Client: My target is the transcription elongation factor 1 homolog from Microsporidia: MGRKKTLRSKLRTKKKKHALESRFNCPECSNENVVHCKVDRKINRGSAFCTVCGASFGCSVNNLTQPIDVYSNWIDSLTDK

The starting antibody Fv is: VH: QVQLVQSGGEVKKPGASVKVSCKASGYTFTDHGISWVRQAPGQGLEWMGWINAYSGETNYEQKFQGRVTMTTDTSTGTAYMELRSLTSDDTAVYYCARGPPILFAPNGGTSLMVWGQGTTVTVSS VL: DIQLTQSPDSLAVSLGERATINCKSSQSLFDSEDGINYLAWYQQKPGQPPKLLIYWASIRYSGVPDRFSGSGSGTDFTLTISSLQAEDVAVYYCQQDYSSSLTFGGGTKVDIK

Predicted structure:
């Protein structure tokens, strides 16, 4: 993947940064689109965080894990109770 | 149910050291950092530093650099703050506090959502 | 080092009236990459640890009554209590987390007139 970025490619990249963060509904406070998820493959951890109530979840990840998988794991952890 | 429970109050003489503990529960300890904040009687809040519970990396306020050591024990989910060479100016309530996951606050600069109950340290001759 | 200056140092407000607390930063707390102002507000009652009220300048934390609101951008920020209640008697602190070295304002004591 060594191709040179053009001005048009840079504008598209900026527009995609503008696109949706991986936002989800909070399973604790029920607010919509307030949960953010991140994956850090350097340390093999993913975290989910609600910006309204501060609820959070962490899990192990691999090189295929996406932010939505972190959220799904959080939801699964709540239904196993 | 996220909770930070601190060790009890201490009375120390000038020149001594104090080590305050902060037992965390209700979350994965290594996913968050811990800040330490102190408050002298009748005074405002003073941030002392932060520790990354995953890596052990610390960030100390310049005033405390060289006098403070922050550590964690991941097997017990406990953070520690040790302050050395105490003077009467170190008399304060010491708090531990936790914010968002490290992935959302990698350098410790964060809002502090969960606070311990505080540990009073009195330094007198 | 980012310094935060709160004003006034104390204020007395009649029950049901508006209380306004200001916080001024020595440098901008606005990050143009994410559009966020990295300023938080805390309430502290005697003998208790601080409680988070507002973060990112204007977002109410969970369980905070909607009479509390935060506003401002860059270097100038305001905490407003639209209708002061008896339980709002406390000291209020602003805090920046723009830098890795957190700092707090000096505090504003709010009392009932």
């Amino acid at each position: 993947m060594g191709r040179k970025k053009t001005l048009r490619s840079k504008l598209r990249t900026k527009k995609k940064k503008h696109a949706l963060e991986s936002r989800f509904n909070c399973p604790e406070c029920s607010n919509e689109n307030v949960v953010h998820c991140k994956v850090d493959r350097k340390i093999n951890r993913g975290s989910a965080f609600c910006t309204v109530c501060g609820a959070s979840f962490g899990c192990s990840v691999n090189n295929l894990t996406q932010p939505i998988d972190v959220y799904s794991n959080w939801i699964d952890s709540l239904t196993d109770k | 149910q996220v909770q930070l429970v601190q060790s009890g109050g201490e009375v120390k003489k000038p020149g001594a050291s104090v080590k305050v503990s902060c037992k965390a529960s209700g979350y994965t300890f290594t996913d968050h950092g811990i800040s330490w904040v102190r408050q002298a009687p009748g005074q405002g809040l003073e941030w002392m530093g932060w520790i990354n519970a995953y890596s052990g990396e610390t960030n100390y306020e310049q005033k405390f650099q060289g006098r403070v050591t922050m550590t964690t024990d991941t097997s017990t989910g406990t953070a520690y703050m040790e302050l050395r060479s105490l003077t009467s100016d170190d008399t304060a309530v010491y708090y531990c506090a936790r914010g968002p996951p490290i992935l959302f606050a990698p350098n410790g600069g964060t809002s502090l959502m969960v606070w311990g109950q505080g540990t009073t340290v009195t330094v007198s001759s | 080092d980012i310094q935060l200056t709160q004003s006034p140092d104390s204020l007395a407000v009649s029950l049901g009236e508006r209380a306004t607390i200001n916080c001024k930063s020595s440098q901008s707390l606005f990050d143009s990459e994410d559009g966020i102002n990295y300023l938080a507000w805390y309430q502290q009652k005697p003998g208790q640890p601080p409680k988070l009220l507002i973060y990112w300048a204007s977002i109410r934390y969970s369980g905070v009554p909607d009479r509390f609101s935060g506003s401002g951008s860059g270097t100038d920020f305001t905490l407003t209590i639209s209708s002061l209640q008896a339980e709002d008697v406390a000291v209020y602190y602003c805090q920046q987390d723009y830098s890795s070295s957190l700092t707090f304002g000096g505090g504003t004591k709010v009392d009932i007139k």

How does it sit?

Consultant: Every structure and binding outcome here is a computer prediction, not a measurement. With each chain numbered sequentially, VH Pro100, Pro101, Leu103, Phe104 and Met113 of CDR-H3 cover the target's strands around Lys38, Ser47 and Phe49. VH Asp31 forms a salt bridge with target Arg45, while VL Tyr55, Trp56, Tyr61 and Ser62 meet the target loop from Thr51 to Cys53.

Client: I'm considering ordering VH Pro101 to Gln. Does it bind better or worse?

Consultant: Far worse, by prediction. The proline rests against target Ser47, Phe49 and Ser56, and the variant has no reliable placement. A flexible, polar glutamine probably sacrifices both that fit and the loop's shape.

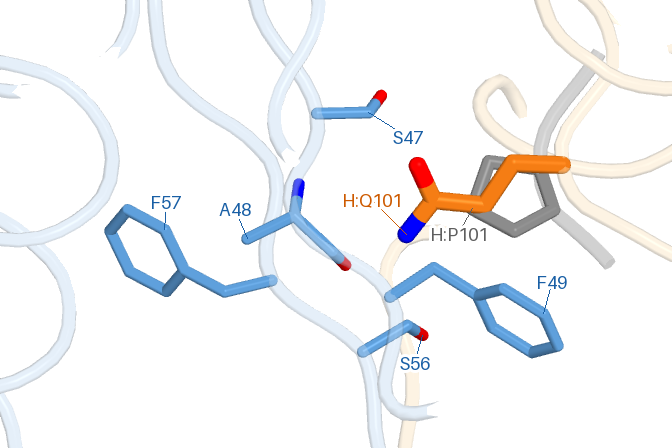
VH Pro101 (gray) to Gln (orange), overlaid on the earlier pose, with target Ser47, Phe49 and Ser56 in blue. Only one of the repeated predictions is pictured each time, with dashes for its possible hydrogen bonds; only those that persist from model to model count as bonds in the text.

Client: What do VH Tyr54 to Gly, VH Met113 to Gly and VL Tyr61 to Ala do to affinity?

Consultant: They sharply reduce predicted affinity. The original side chains touch target Ile43, Phe49 and Cys53, respectively. Trimming all three plausibly removes too much packing, and no convincing complex emerges.

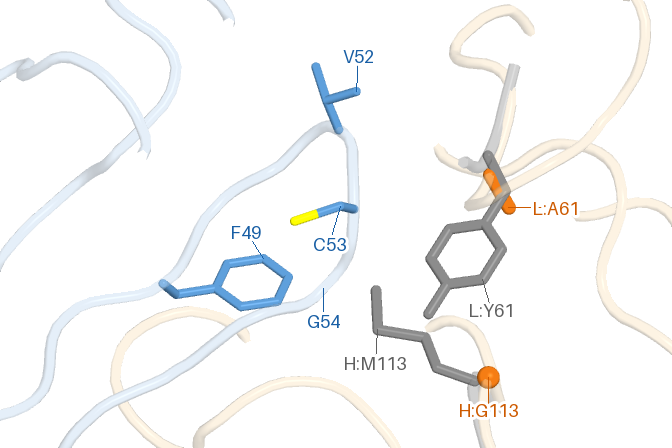
VL Tyr61 to Ala and VH Met113 to Gly, overlaid on the earlier pose near target Phe49 and Cys53.

Client: Should I expect VH His32, Arg98 and Leu103, each mutated to Tyr, to leave binding intact?

Consultant: No, expect a large change for the worse. VH His32 hydrogen-bonds to target Ser56, VH Arg98 grazes that area, and VH Leu103 fits against target Lys38 to Asp40, Gly46 and Ser47. Three aromatic rings may crowd this face, though the variant's placement is too uncertain to tell.

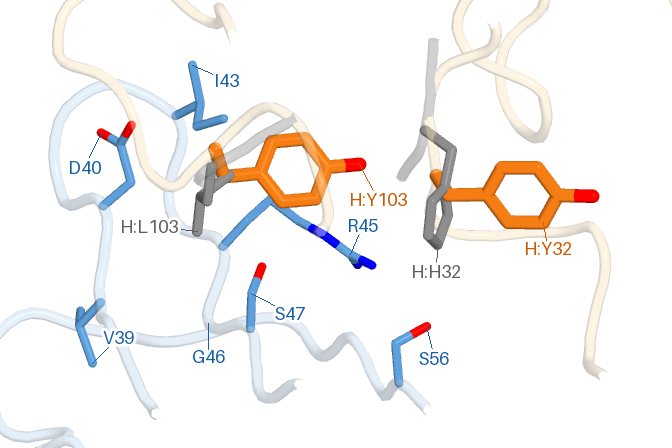
VH Leu103 to Tyr and His32 to Tyr, with target Val39, Gly46, Ser47 and Ser56.

Client: Should VH Asp31 to Tyr go into affinity maturation?

Consultant: Yes, it boosts predicted binding. The salt bridge gives way to a tyrosine lying against target Arg45, Gly58 and Cys59 and hydrogen-bonding to the Cys59 backbone. The binder shifts, so target Arg45 also gains hydrogen bonds from VH Thr30 and packing from VH Tyr54. This broader contact seems to outweigh the lost charge pair. The mutation enters the parent sequence, on which the next round builds.

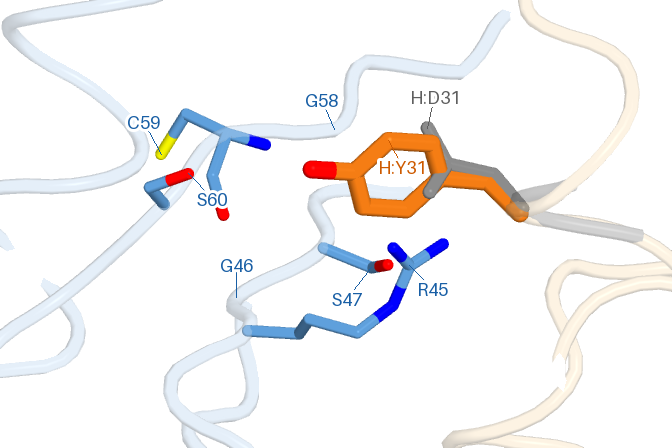
VH Asp31 to Tyr, the old binder overlaid on the new pose, with target Arg45, Gly58 and Cys59.

Client: Is the VH Thr28 to Tyr variant a poorer binder than that parent sequence?

Consultant: No, it is predicted to be about equivalent. Threonine has no stable contact, while tyrosine reaches target Phe57 as the pose shifts. The added contact brings no evident benefit, so Thr28 stays.

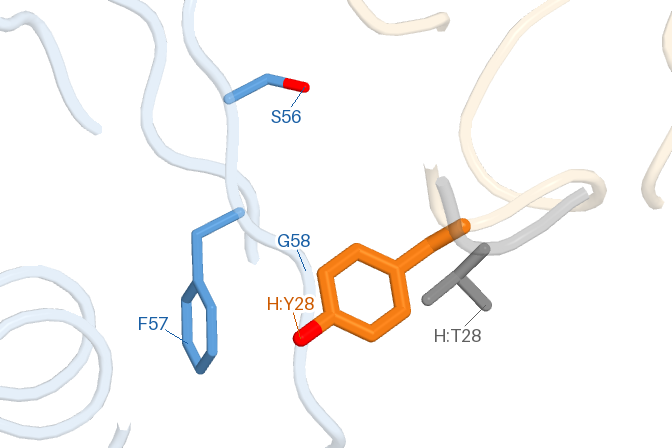
VH Thr28 to Tyr, with target Ser56, Phe57 and Gly58.

Client: Would VH Tyr54 to Phe, VL Ile36 to Lys and VL Tyr61 to Leu bind better or worse?

Consultant: Better; modelled binding improves. VH Phe54 keeps the packing against target Ile43 and Arg45, suggesting the hydroxyl is dispensable. VL position 36 has no lasting contact either way. VL Leu61 loses the tyrosine's packing and backbone hydrogen bond at target Cys53, only brushing Thr51 and Val52. The pose moves, but these contacts don't explain the gain. All three mutations carry forward.

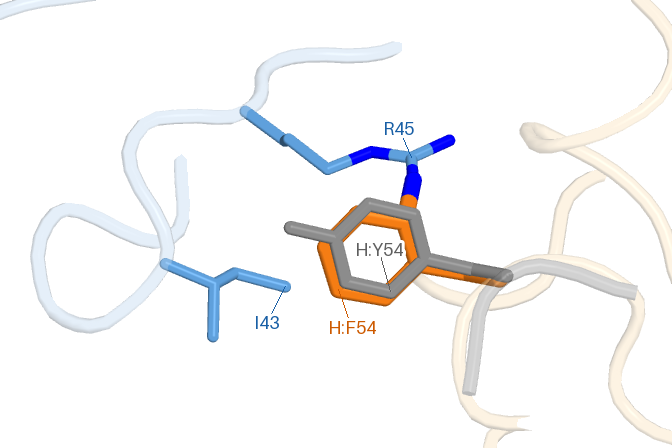
VH Tyr54 to Phe, with target Ile43 and Arg45.

Client: What happens to affinity with VH Leu103 to Phe, VH Phe104 to Leu and VL Tyr38 to Ser?

Consultant: Computed affinity falls steeply, leaving no trustworthy pose. In the parent sequence, VH Leu103 lies against target Gly46 and its neighbours, and VH Phe104 spans target His36 to Lys38, Ser47 and Phe49. VL Tyr38 has no consistent contact. The swap preserves hydrophobicity, so shape may matter, although the VL mutation could contribute.

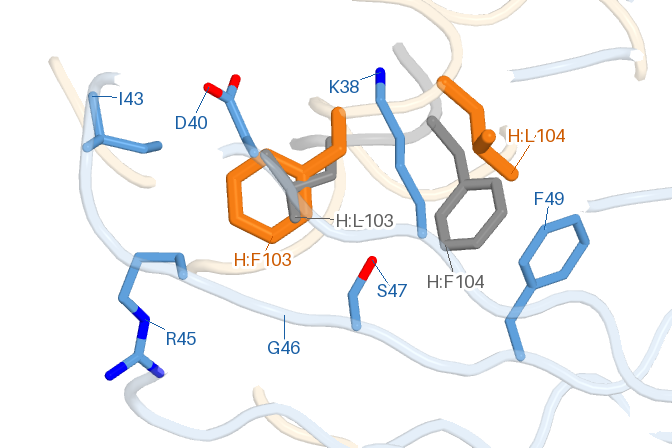
VH Leu103 to Phe and Phe104 to Leu, with target Lys38, Gly46, Ser47 and Phe49.

Client: Would VH Tyr31 to Glu, VH Asn107 to Pro and VL Glu33 to Leu preserve binding or change it?

Consultant: Change it, much for the worse in the prediction. The ring against target Arg45, Gly58 and Cys59 disappears, as does the VL glutamate touching target Ser9. VH Asn107 has no regular contact, but proline could distort CDR-H3. The new contacts cannot be assigned reliably.

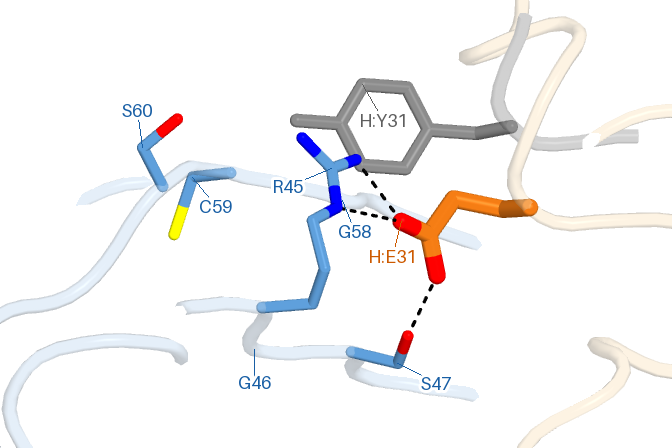
VH Tyr31 to Glu, with target Arg45, Gly58 and Cys59.

Client: Do VH Leu103 to Ile, VL Tyr55 to His and VL Leu61 to Ala belong in affinity maturation?

Consultant: No, they undermine predicted binding. VH Ile103 touches target Lys38 to Asp40 but loses Gly46 and Ser47, perhaps because it branches nearer the backbone. VL His55 preserves the contacts with target Thr51, and VL Ala61 just skims target Val52. The shifted pose adds contacts, including a salt bridge from VL Asp97 to target Arg3, without making up the loss.

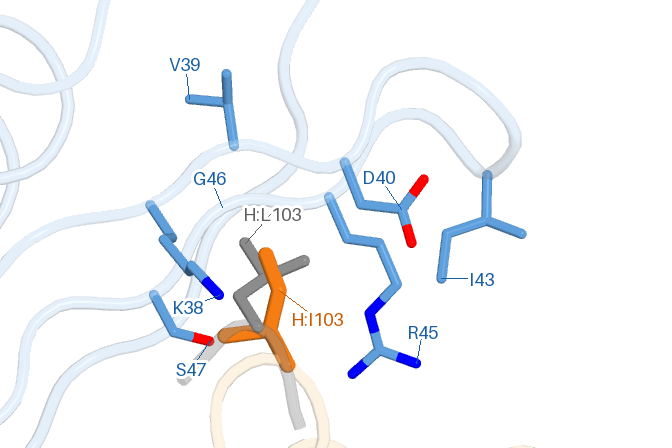
VH Leu103 to Ile, with target Lys38, Val39, Asp40, Gly46 and Ser47.

Client: Do VH Leu103 to Gln, VL Asp31 to Trp and VL Tyr55 to Leu make a poorer binder?

Consultant: Yes, a far poorer one is predicted, with no dependable pose. Glutamine makes a packing position polar, leucine cannot reproduce the tyrosine's hydrogen bond to the target Thr51 backbone, and tryptophan adds bulk where aspartate grazes target Arg12. Any of these could contribute.

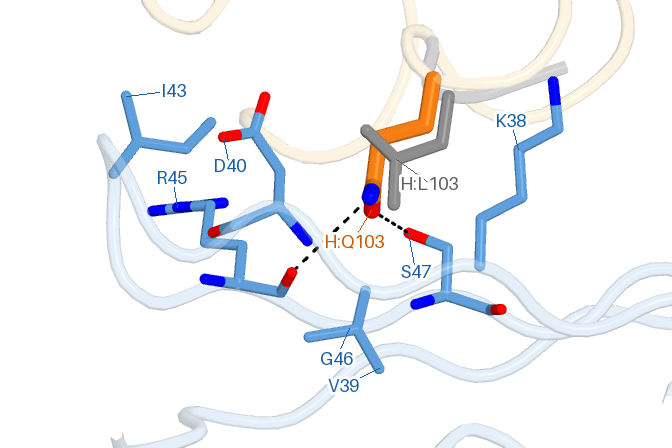
VH Leu103 to Gln, with target Lys38, Asp40, Gly46 and Ser47.

Client: If I order VH Tyr31 to Glu, Leu103 to Thr and Phe104 to Asp, is binding better or worse?

Consultant: Much worse; expected binding drops and the placement becomes uncertain. Side chains that cover target Arg45, Lys38 and Phe49 all become smaller and more polar, probably losing packing while making burial costlier.

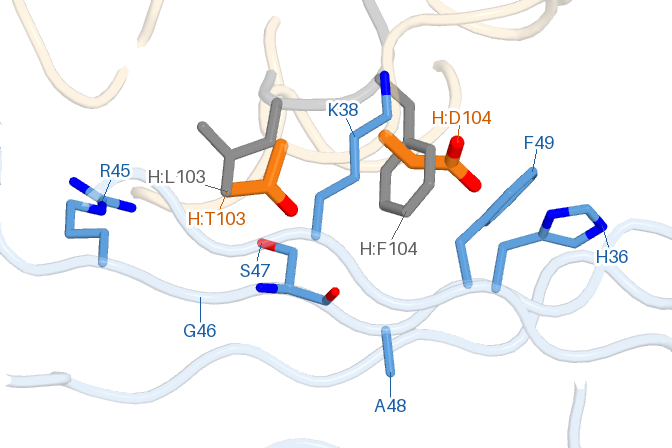
VH Phe104 to Asp and Leu103 to Thr, overlaid on the earlier pose near target His36, Lys38 and Phe49.

Client: What does VL Ser62 to Thr do to affinity?

Consultant: It leaves predicted affinity about the same. Threonine keeps the backbone-to-backbone hydrogen bond with target Val52 and adds another bond to that backbone, while VL Leu61 settles against the same residue. These adjustments apparently add little, and the parent sequence is unchanged.

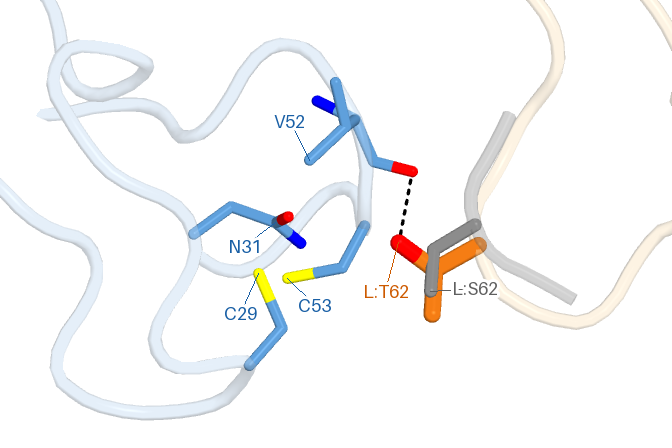
VL Ser62 to Thr, with target Val52 and Cys53.

Client: Should I expect VL Tyr55 to His, Ser62 to Thr and Asp97 to Ser to change binding?

Consultant: Yes, for the better, as modelled. VL His55 keeps the hydrogen bond to the target Thr51 backbone but loses the packing there. In a shifted pose, VL Thr62 adds target Cys29 to its contacts, VL Leu61 rests on target Val52, and the previously unengaged VL position 97 brushes target Leu7. Thr62 alone is neutral and His55 also appears in a losing round, so no single mutation earns the credit. All three join the parent sequence.

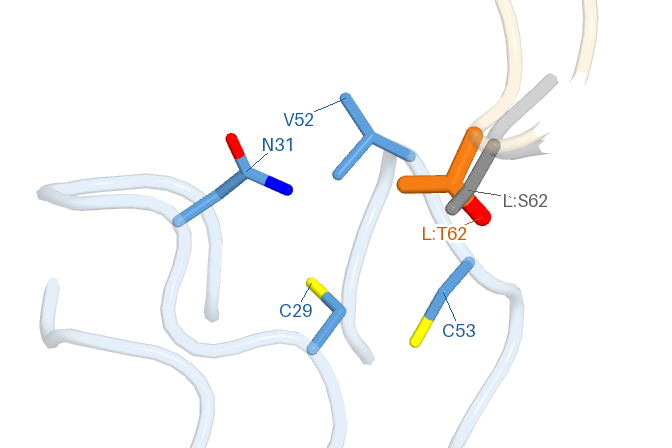
VL Ser62 to Thr, with target Cys29, Val52 and Cys53.

Client: On this background, should VH Thr28 to Tyr go into maturation?

Consultant: It's optional; computed binding seems unaffected. Tyrosine again reaches target Phe57 where threonine makes no stable contact, suggesting this patch offers little. It is not kept.

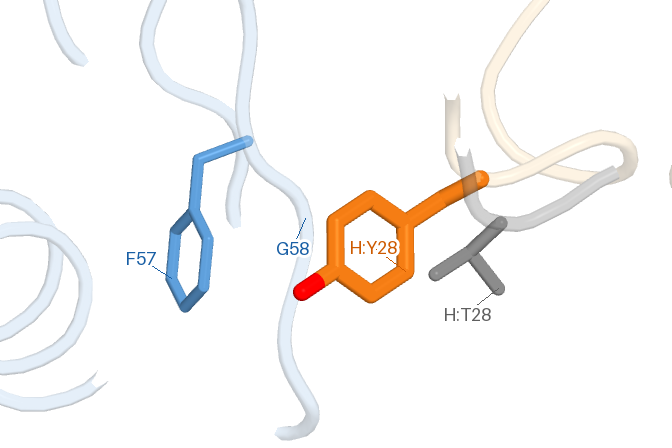
VH Thr28 to Tyr, with target Phe57 and Gly58.

Client: Is a variant with VH Leu103 to Arg, VH Ala105 to Met and VL His55 to Gln a poorer binder?

Consultant: Yes, far poorer by prediction, and it cannot be placed with confidence. Arginine would bring positive charge to leucine's site beside target Lys38, which may repel it. Methionine enlarges a position with no regular contact, and glutamine may disturb the hydrogen bond to target Thr51.

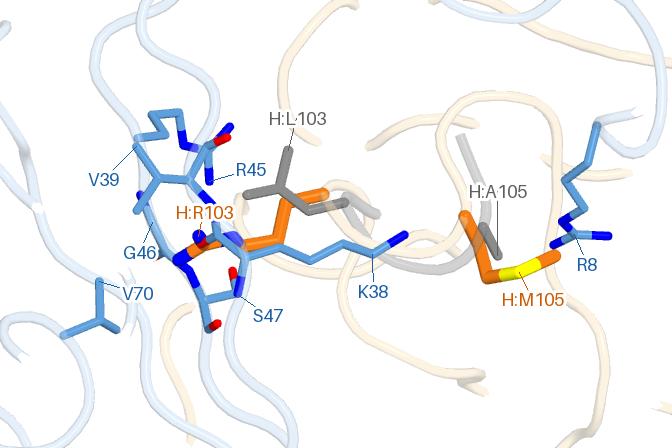
VH Leu103 to Arg and Ala105 to Met, overlaid on the earlier pose near target Arg8, Lys38 and Arg45.

Client: Would VH Leu103 to Glu, VH Asn107 to Ile and VL Tyr98 to Ile bind better or worse?

Consultant: Far worse, as predicted. VH Glu103 gains a salt bridge to target Arg45 and a hydrogen bond to Ser47, but loses leucine's packing on Val39, Asp40 and Gly46. Both isoleucines lose faint contacts with target Leu7, and VH Tyr31 loses its bond to target Cys59. The new polar contacts seem a poor exchange.

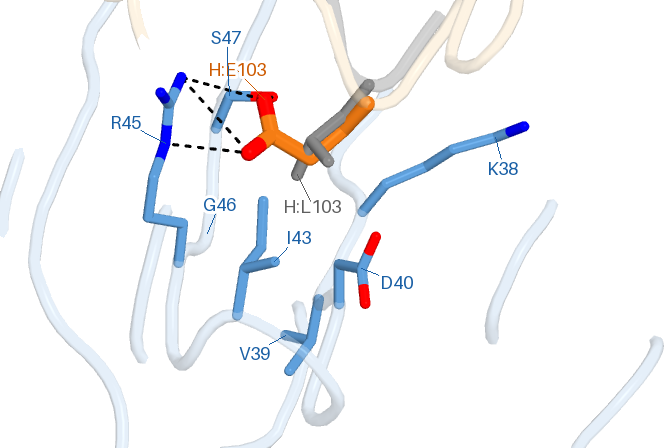
VH Leu103 to Glu, with target Lys38, Arg45 and Ser47.

Client: Which design comes out best?

Consultant: The one combining VH Tyr31 and Phe54 with VL Lys36, His55, Leu61, Thr62 and Ser97. It has a confidently modelled interface and far better predicted binding than the start: VH: QVQLVQSGGEVKKPGASVKVSCKASGYTFTYHGISWVRQAPGQGLEWMGWINAFSGETNYEQKFQGRVTMTTDTSTGTAYMELRSLTSDDTAVYYCARGPPILFAPNGGTSLMVWGQGTTVTVSS VL: DIQLTQSPDSLAVSLGERATINCKSSQSLFDSEDGKNYLAWYQQKPGQPPKLLIHWASIRLTGVPDRFSGSGSGTDFTLTISSLQAEDVAVYYCQQSYSSSLTFGGGTKVDIK

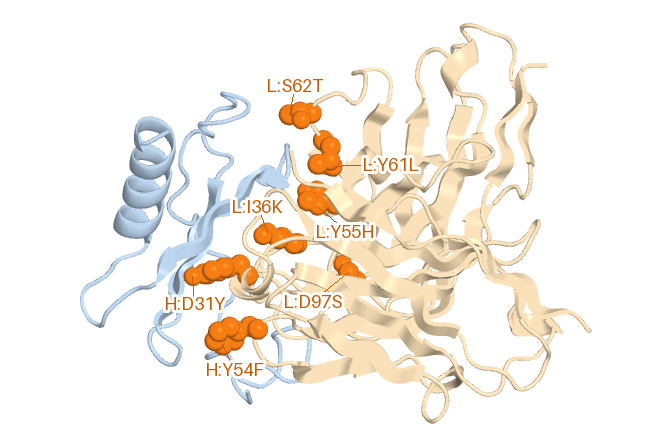
The final complex, with the target pale blue, the binder pale orange and mutated side chains as orange spheres.

Client: What does this target want from a binder?

Consultant: The predictions favor closely fitted hydrophobic side chains on the target strands around Lys38, Ser47 and Phe49, supplied by VH Pro100, Pro101, Leu103, Phe104 and Met113. Near target Arg45 they favor aromatic rings at VH 31 and 54, with Tyr31 the only gain traced to one mutation. The best design also keeps hydrogen bonds from VH His32 to target Ser56, and from VL 55 and 62 to the target backbone at Thr51 and Val52.

They disfavor glutamine at VH 101, stripping away packing side chains, and putting charge into the CDR-H3 contact patch. Every variant replacing VH Leu103 fares worse, though each carries other mutations too. An extra contact alone, as at VH 28, need not improve predicted binding.